An exposed β-sheet poses a mixed chemical problem: a binder has to cover nonpolar side chains without stranding the polar groups around them. The target here was the arginine repressor from Enterobacterales, at a site formed by several strands and their neighboring loops.

Target sequence: MRISRLSSEKEQRQLELCQQLISHKSYHSQEQLRCDLKQHGFEAISQSTVSRLLKLLGVIKLRNAKGQKIYALSPLSLPKPNAARSVSEMVISVEHNSEFVMVHTVAGYGKAIAKILDHHAMAEILGVVAGSSVVWIAPREIRKTAQVHSRIVRVLGLT

Starting nanobody (VHH): QVQLQESGGGLVQAGGSLRLSCAASGSDGIIQLGGWYRQAPGKQREFVAISIGRGTRYAGSVKGRFTISRDNAKNTVYLQMNSLEPEDTAVYYCNVYIDDQRYWGQGTQVTVSA

Computed backbone of the complex, before any changes:
Amino acid sequence: MRISRLSSEKEQRQLELCQQLISHKSYHSQEQLRCDLKQHGFEAISQSTVSRLLKLLGVIKLRNAKGQKIYALSPLSLPKPNAARSVSEMVISVEHNSEFVMVHTVAGYGKAIAKILDHHAMAEILGVVAGSSVVWIAPREIRKTAQVHSRIVRVLGLT
Amino acid sequence: QVQLQESGGGLVQAGGSLRLSCAASGSDGIIQLGGWYRQAPGKQREFVAISIGRGTRYAGSVKGRFTISRDNAKNTVYLQMNSLEPEDTAVYYCNVYIDDQRYWGQGTQVTVSA
Repeated sequence: MRISRLSSEKEQRQLELCQQLISHKSYHSQEQLRCDLKQHGFEAISQSTVSRLLKLLGVIKLRNAKGQKIYALSPLSLPKPNAARSVSEMVISVEHNSEFVMVHTVAGYGKAIAKILDHHAMAEILGVVAGSSVVWIAPREIRKTAQVHSRIVRVLGLT
Repeated sequence: QVQLQESGGGLVQAGGSLRLSCAASGSDGIIQLGGWYRQAPGKQREFVAISIGRGTRYAGSVKGRFTISRDNAKNTVYLQMNSLEPEDTAVYYCNVYIDDQRYWGQGTQVTVSA
């Protein structure tokens, strides 16, 4: 029992560090993550060990709006977003219809994206509603919805 | 499961007023975005009004005559329609964002006679 869970005290420390790293940095490959784990004291860590850590943490792979592969924690274990991590990398897509711009995100990042948009004080936005994985942006003027979409893409660093 | 109950439609003479209501049930959540759309016979559905946060936006054809509002205690979106014109005749649909999803009402008929 203790042996099965603590059969690798080293593995538990690796899990904790891995979770911290993913919460505070953006990774586009397992090798990037492995290199950081090595730099933080796990010099001999293998790719197979990193893959196992990601599975144990419930980390999922997604493709962001820039076409990059990203690693994200599940919504139930997701720590709060912070400024040291590029939140824009958690954007999956930015779409619009005739009335709204919609930003789709990794689950748990909707409010962080909304906060970024609020900080830019965009006068052409009437209001923002954020769910867990989607942000709805109402343009002040419907006829400018495409312009607001382009502005949001630029603000989120997706150009 | 969230359900929307629309009411307040009907027949009214030009110059009259109606108040549409759209009540959300089946959720403890609060409506974060409320809107009204309409579809006249043979036409595409068109935007009428939206309430998001403290902001409101109206279609040009109804601005100054229609007022959208929300009552959080009743989880209800309203559309007060004044100075109605025959051109306002349509099926009116509410649309709300609640519980991280958008929901549409079934529609309520508004008919404005000359």

All structures and binding outcomes below came from prediction, not measurement. Numbering runs sequentially along each chain rather than by an antibody scheme. Each candidate was built from, and compared with, the best design so far, called the incumbent.

Applied to the starting binder, D100R was predicted to be highly detrimental to binding. Asp100 in CDR3 had rested against target Gly131, and with arginine no reliable complex emerged. The reversed charge or longer side chain may have suited that loop poorly.

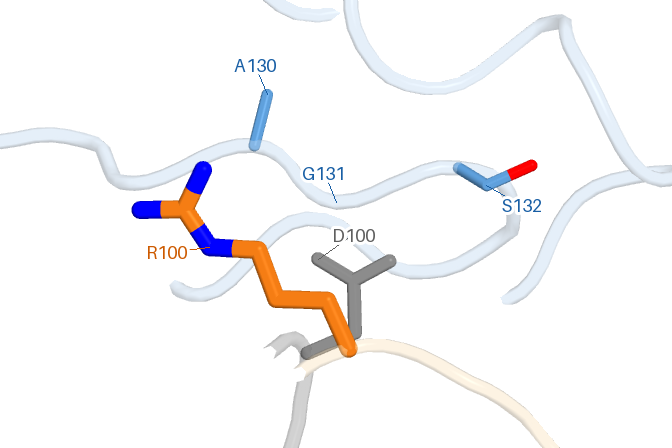
D100R beside target Ala130, Gly131 and Ser132, with the old side chain gray, the new one orange and target residues blue. In every panel, a dashed line is a polar contact in that particular model; the text counts only contacts that most of the models share.

I52Q appeared to compromise predicted binding severely. Ile52 in CDR2 had covered target Leu126, Gly127, Val128, Val129 and Ala138, whereas the glutamine candidate could not be placed with confidence. An amide on this nonpolar patch would probably shed water without adequate compensation.

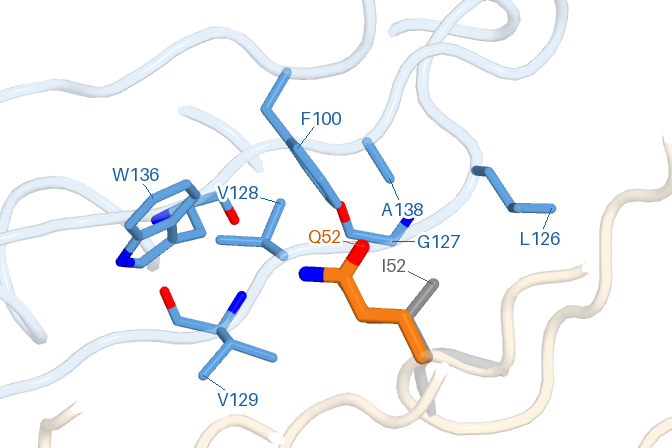
I52Q laid onto the earlier pose, near target Leu126, Val129 and Ala138.

In the L33F variant, computed recognition of the target was far better. Leu33 in CDR1 had reached only target Phe100, while phenylalanine also met Val129 and Trp136, suggesting that the ring filled the hydrophobic surface more completely. Binder Gln32 gained a hydrogen bond to the target's Ala130 backbone, although binder Ile52 lost touch with target Val128. This candidate became the incumbent.

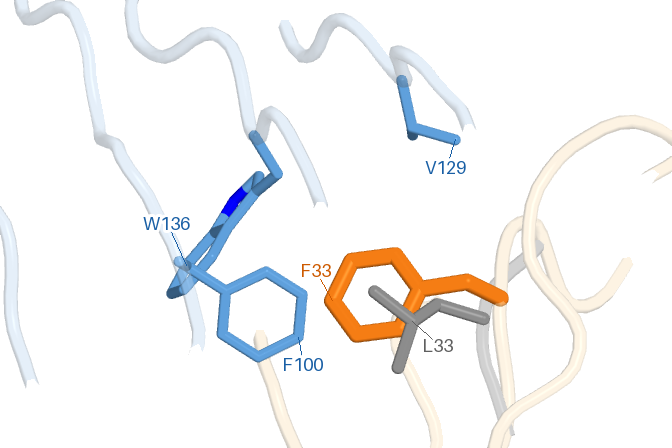
L33F among target Phe100, Val129 and Trp136.

When R57I was modeled, the complex was greatly destabilized. Arg57 in CDR2 had hydrogen-bonded to the backbone of target Pro139 and leaned on Ile142. Isoleucine's side chain cannot donate that bond, which may be why no convincing binding mode remained.

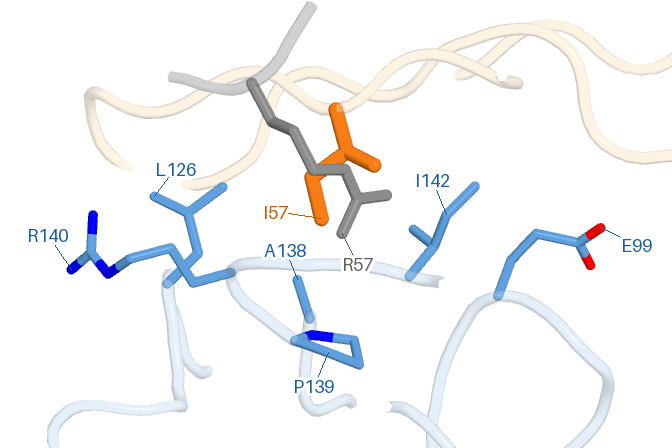
R57I near target Leu126, Pro139 and Ile142.

Together, G29S, I30S and Q32G made a tighter predicted binder and were carried forward. CDR1 positions 29 and 30 had no persistent target contact before or after. Gly32 gave up the glutamine's bond to target Ala130 and only grazed Val129. The contacts did not explain the gain, and no single replacement could be credited.

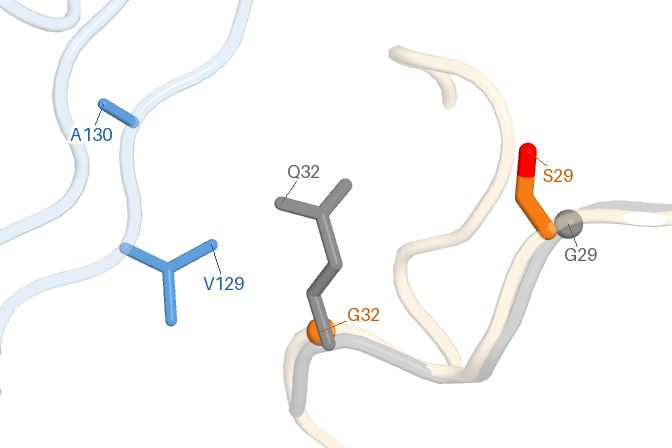
Q32G and G29S, with target Val129 and Ala130.

R57M was predicted to be detrimental to binding, so arginine stayed. Methionine lay against target Pro139, Glu141 and Ile142, and binder Ile52 regained target Val128, but the hydrogen bond to the Pro139 backbone disappeared. A flexible nonpolar chain apparently replaced arginine's packing without making up for its polar tip.

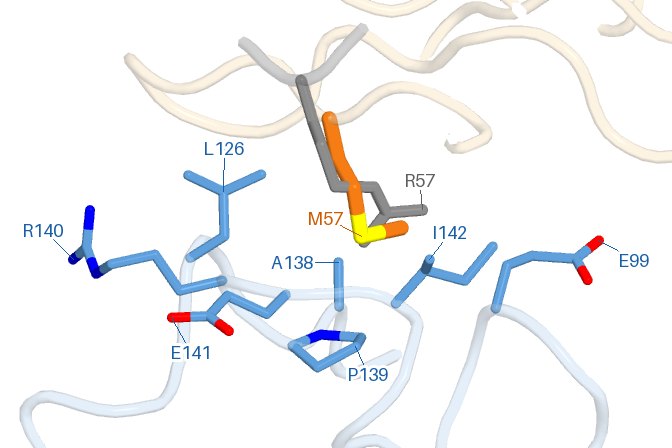
R57M alongside target Pro139, Glu141 and Ile142.

In the calculations, D100Y appeared to compromise binding badly. The aspartate had touched target Gly131, and the tyrosine candidate had no trustworthy placement. As with arginine, a bulky side chain may have been hard to fit beside this loop, though the lost negative charge could also have mattered.

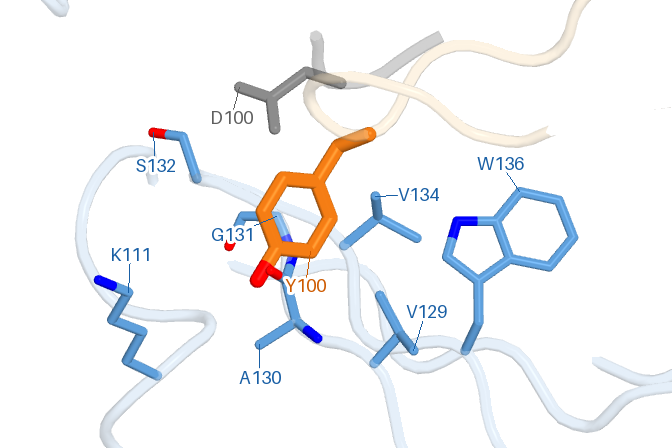
D100Y laid onto the earlier pose, near target Lys111, Gly131 and Ser132.

With Y97Q, predicted recognition of the target was better, giving a new incumbent. Tyr97 in CDR3 had contacted target Val129 and Trp136, and glutamine kept only Trp136. However, binder Asp99 gained a hydrogen bond to the backbone of target Ser132, while binder Asp100 settled against that serine and bonded to the Ser133 backbone. Framework Phe47 lost contact with target Ile142. Removing the ring plausibly let CDR3 seat its polar groups better.

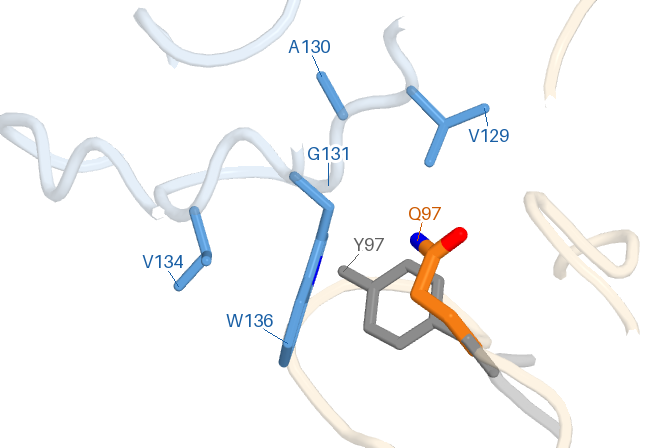
Y97Q near target Val129, Gly131 and Trp136.

Modeling G32F gave a strongly destabilized complex. Binder Gly32 had only brushed target Val129, and with phenylalanine no dependable arrangement was found. Light contact need not mean spare room: the ring may have crowded the interface or disturbed the shape of CDR1.

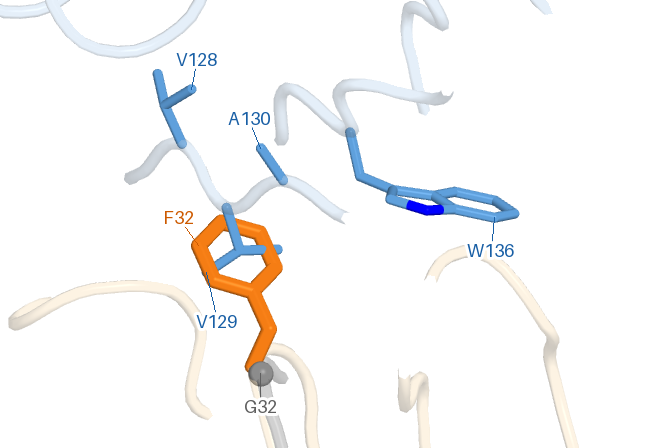
G32F laid onto the earlier pose, beside target Val128, Val129, Ala130 and Trp136.

Combining F33L, T56A and D100Y was expected to make a much looser binder. In the incumbent, Phe33 had covered target Phe100, Val129 and Trp136, and Thr56 had skimmed target Leu126. Binder Asp100 had hydrogen-bonded to the backbones of target Ser132, Ser133 and Val134, and to the Ser133 side chain. The candidate had no credible docked structure. Leu33 and Tyr100 had each fared poorly against the incumbent's residues in earlier backgrounds, making them suspects, but the blame could not be divided.

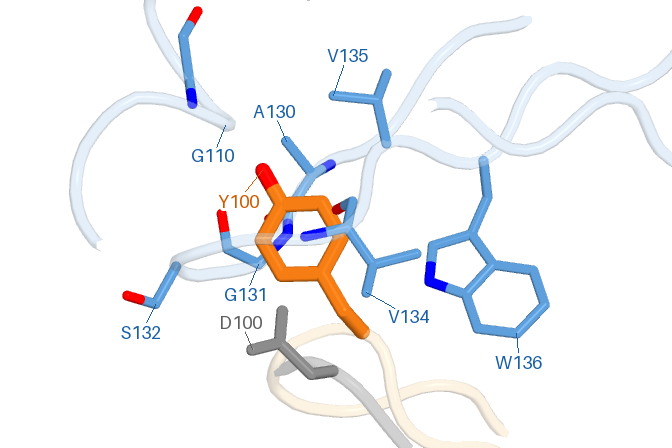
D100Y laid onto the earlier pose, with target Gly131, Ser132, Val134 and Trp136.

Applied together, G32A, F33Y and I50L were predicted to be very detrimental. Binder Ile50 and Phe33 had shared target Phe100, with binder Gly32 at the edge of target Val129, and afterward the binding geometry was uncertain. An added methyl, a hydroxyl in nonpolar surroundings or altered branching could each have spoiled the fit.

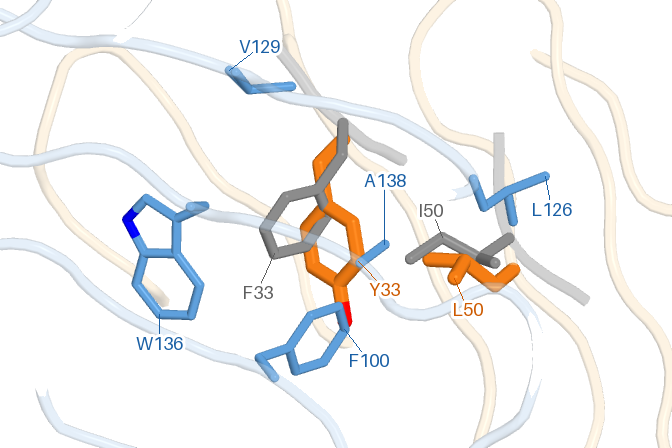
F33Y and I50L around target Phe100, Val129 and Trp136.

R57F appeared to compromise modeled binding heavily. Binder Arg57 had by then lain against target Leu126 and Ile142 while bonding to the Pro139 backbone. Phenylalanine yielded no well-defined complex, consistent with a rigid ring supplying neither arginine's flexible reach nor its hydrogen-bond donors.

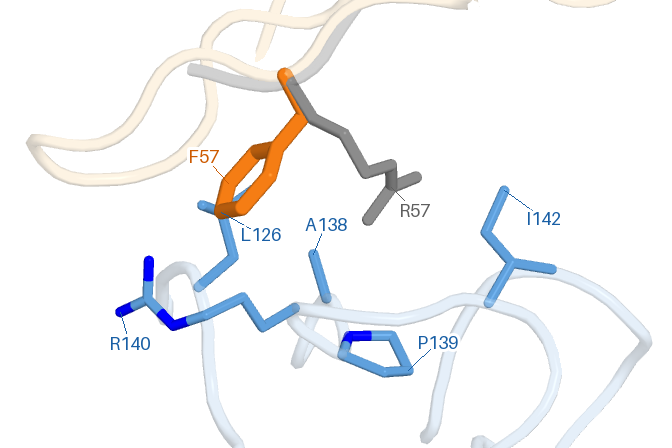
R57F laid onto the earlier pose, near target Leu126, Pro139 and Ile142.

In the G55N variant, predicted recognition was far poorer. Gly55 in CDR2 had made glancing contact with target Leu126, and asparagine found no steady partner. The binder shifted, and its Phe33 lost target Val129. Glycine may have permitted a turn that positioned the binder, although the local contacts alone did not explain so large a loss.

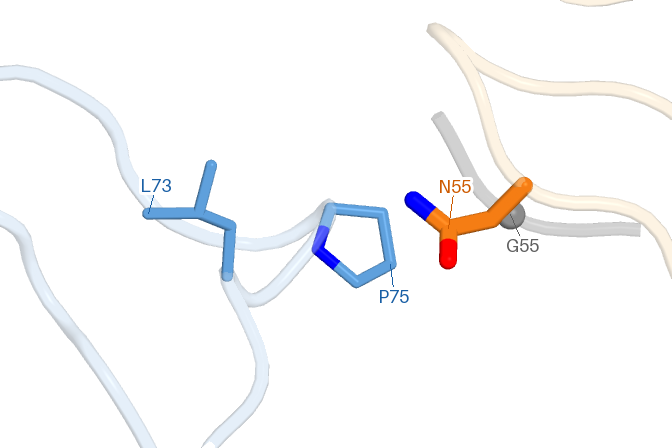
G55N with the old binder laid onto the new pose, near target Leu73 and Pro75.

When R57L, Q97I and D100S were modeled together, the complex was markedly destabilized. Binder Leu57 retained only target Leu126, while binder Ile97 touched target Phe100 and Trp136. Binder Ser100 bonded to the backbones of target Gly131 and Val134 and made a backbone hydrogen bond with Trp136, but the bonds to Ser132 and Ser133 were gone. Binder Phe33 also lost target Val129 and Trp136, and binder Ile50 lost target Phe100. The new contacts apparently could not offset these losses, which could not be assigned to one replacement.

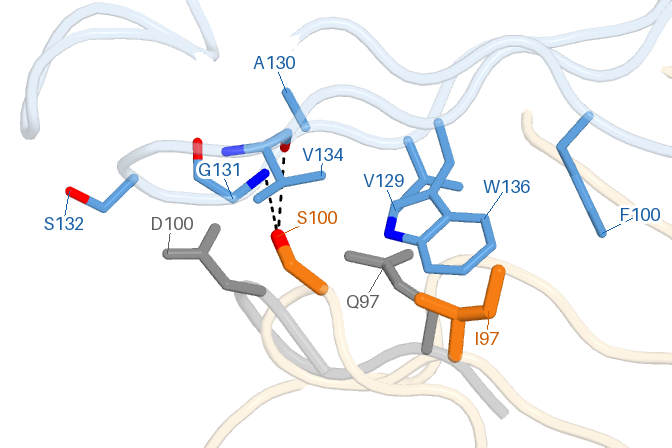
D100S and Q97I among target Phe100, Gly131, Val134 and Trp136.

D99E left predicted binding about as tight as before, and the incumbent was retained. The binder's glutamate preserved the bond to the backbone of target Ser132 and added contact with Gly131, while binder Asp100 stopped packing against target Ser132. The extra methylene seemed to make an even trade.

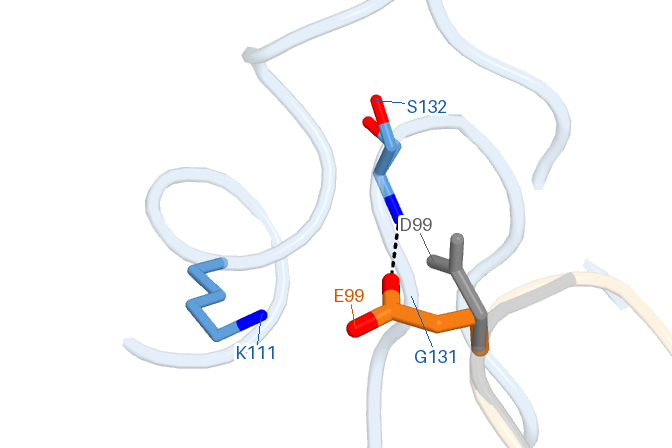
D99E beside target Lys111, Gly131 and Ser132.

Applied to the incumbent, R57P was predicted to be severely detrimental. Proline kept target Leu126 but lost Ile142 and the Pro139 hydrogen bond. Binder Ile52 came away from target Leu126, and binder Asp100 exchanged packing against target Ser132 for another hydrogen bond to it. The missing donor again offered a likely reason, perhaps compounded by proline's constrained backbone.

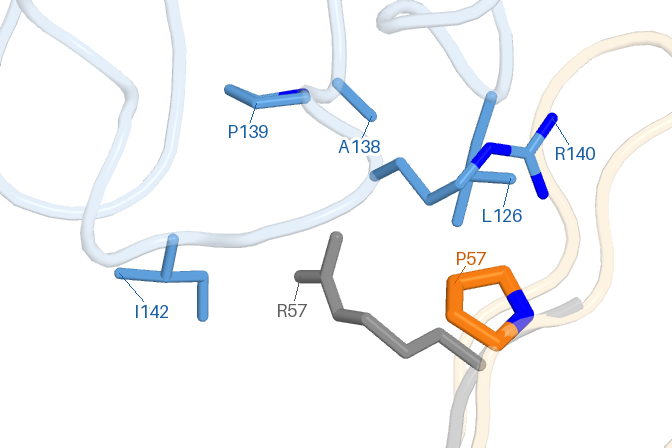
R57P near target Leu126, Pro139 and Ile142.

The best design overall carried G29S, I30S, Q32G, L33F and Y97Q, and was predicted to bind far better than the start, with a confidently modeled interface.

Final sequence: QVQLQESGGGLVQAGGSLRLSCAASGSDSSIGFGGWYRQAPGKQREFVAISIGRGTRYAGSVKGRFTISRDNAKNTVYLQMNSLEPEDTAVYYCNVQIDDQRYWGQGTQVTVSA

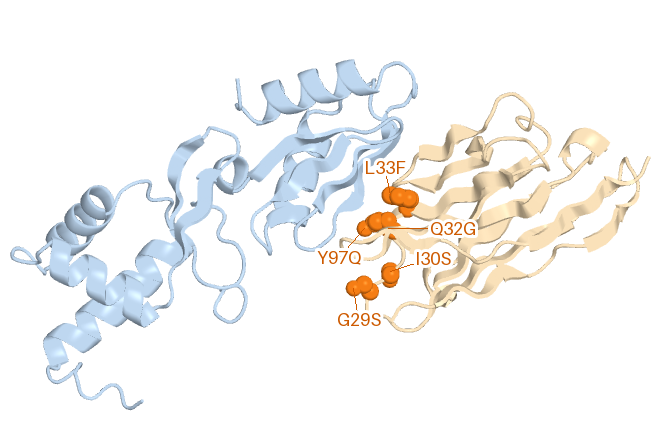
The whole final complex, with the target pale blue, the binder pale orange and side chains that differ from the start as orange spheres.

The predictions favored a hydrophobic center with polar anchors around it. In the center, binder position 33 did best as phenylalanine, spanning target Phe100, Val129 and Trp136. It was supported by aliphatic binder residues, Ile50 on target Phe100 and Ile52 across the target's Leu126 to Val129 stretch and Ala138.

On one side, the preferred anchor was binder Arg57, which combined packing with a hydrogen bond to the target's Pro139 backbone. On the other it was the short, acidic binder Asp100, bonded to target Ser132 through Val134. Nearby in CDR3, glutamine was favored over tyrosine at 97, and either acidic residue served at 99. Target Glu99 took a hydrogen bond from binder Tyr37 and a salt bridge from binder Arg102, though neither position was varied.

In the binder, the predictions argued against nonpolar replacements at 57, bulky residues at 100, a polar amide at 52, a large ring at 32 and asparagine in place of Gly55.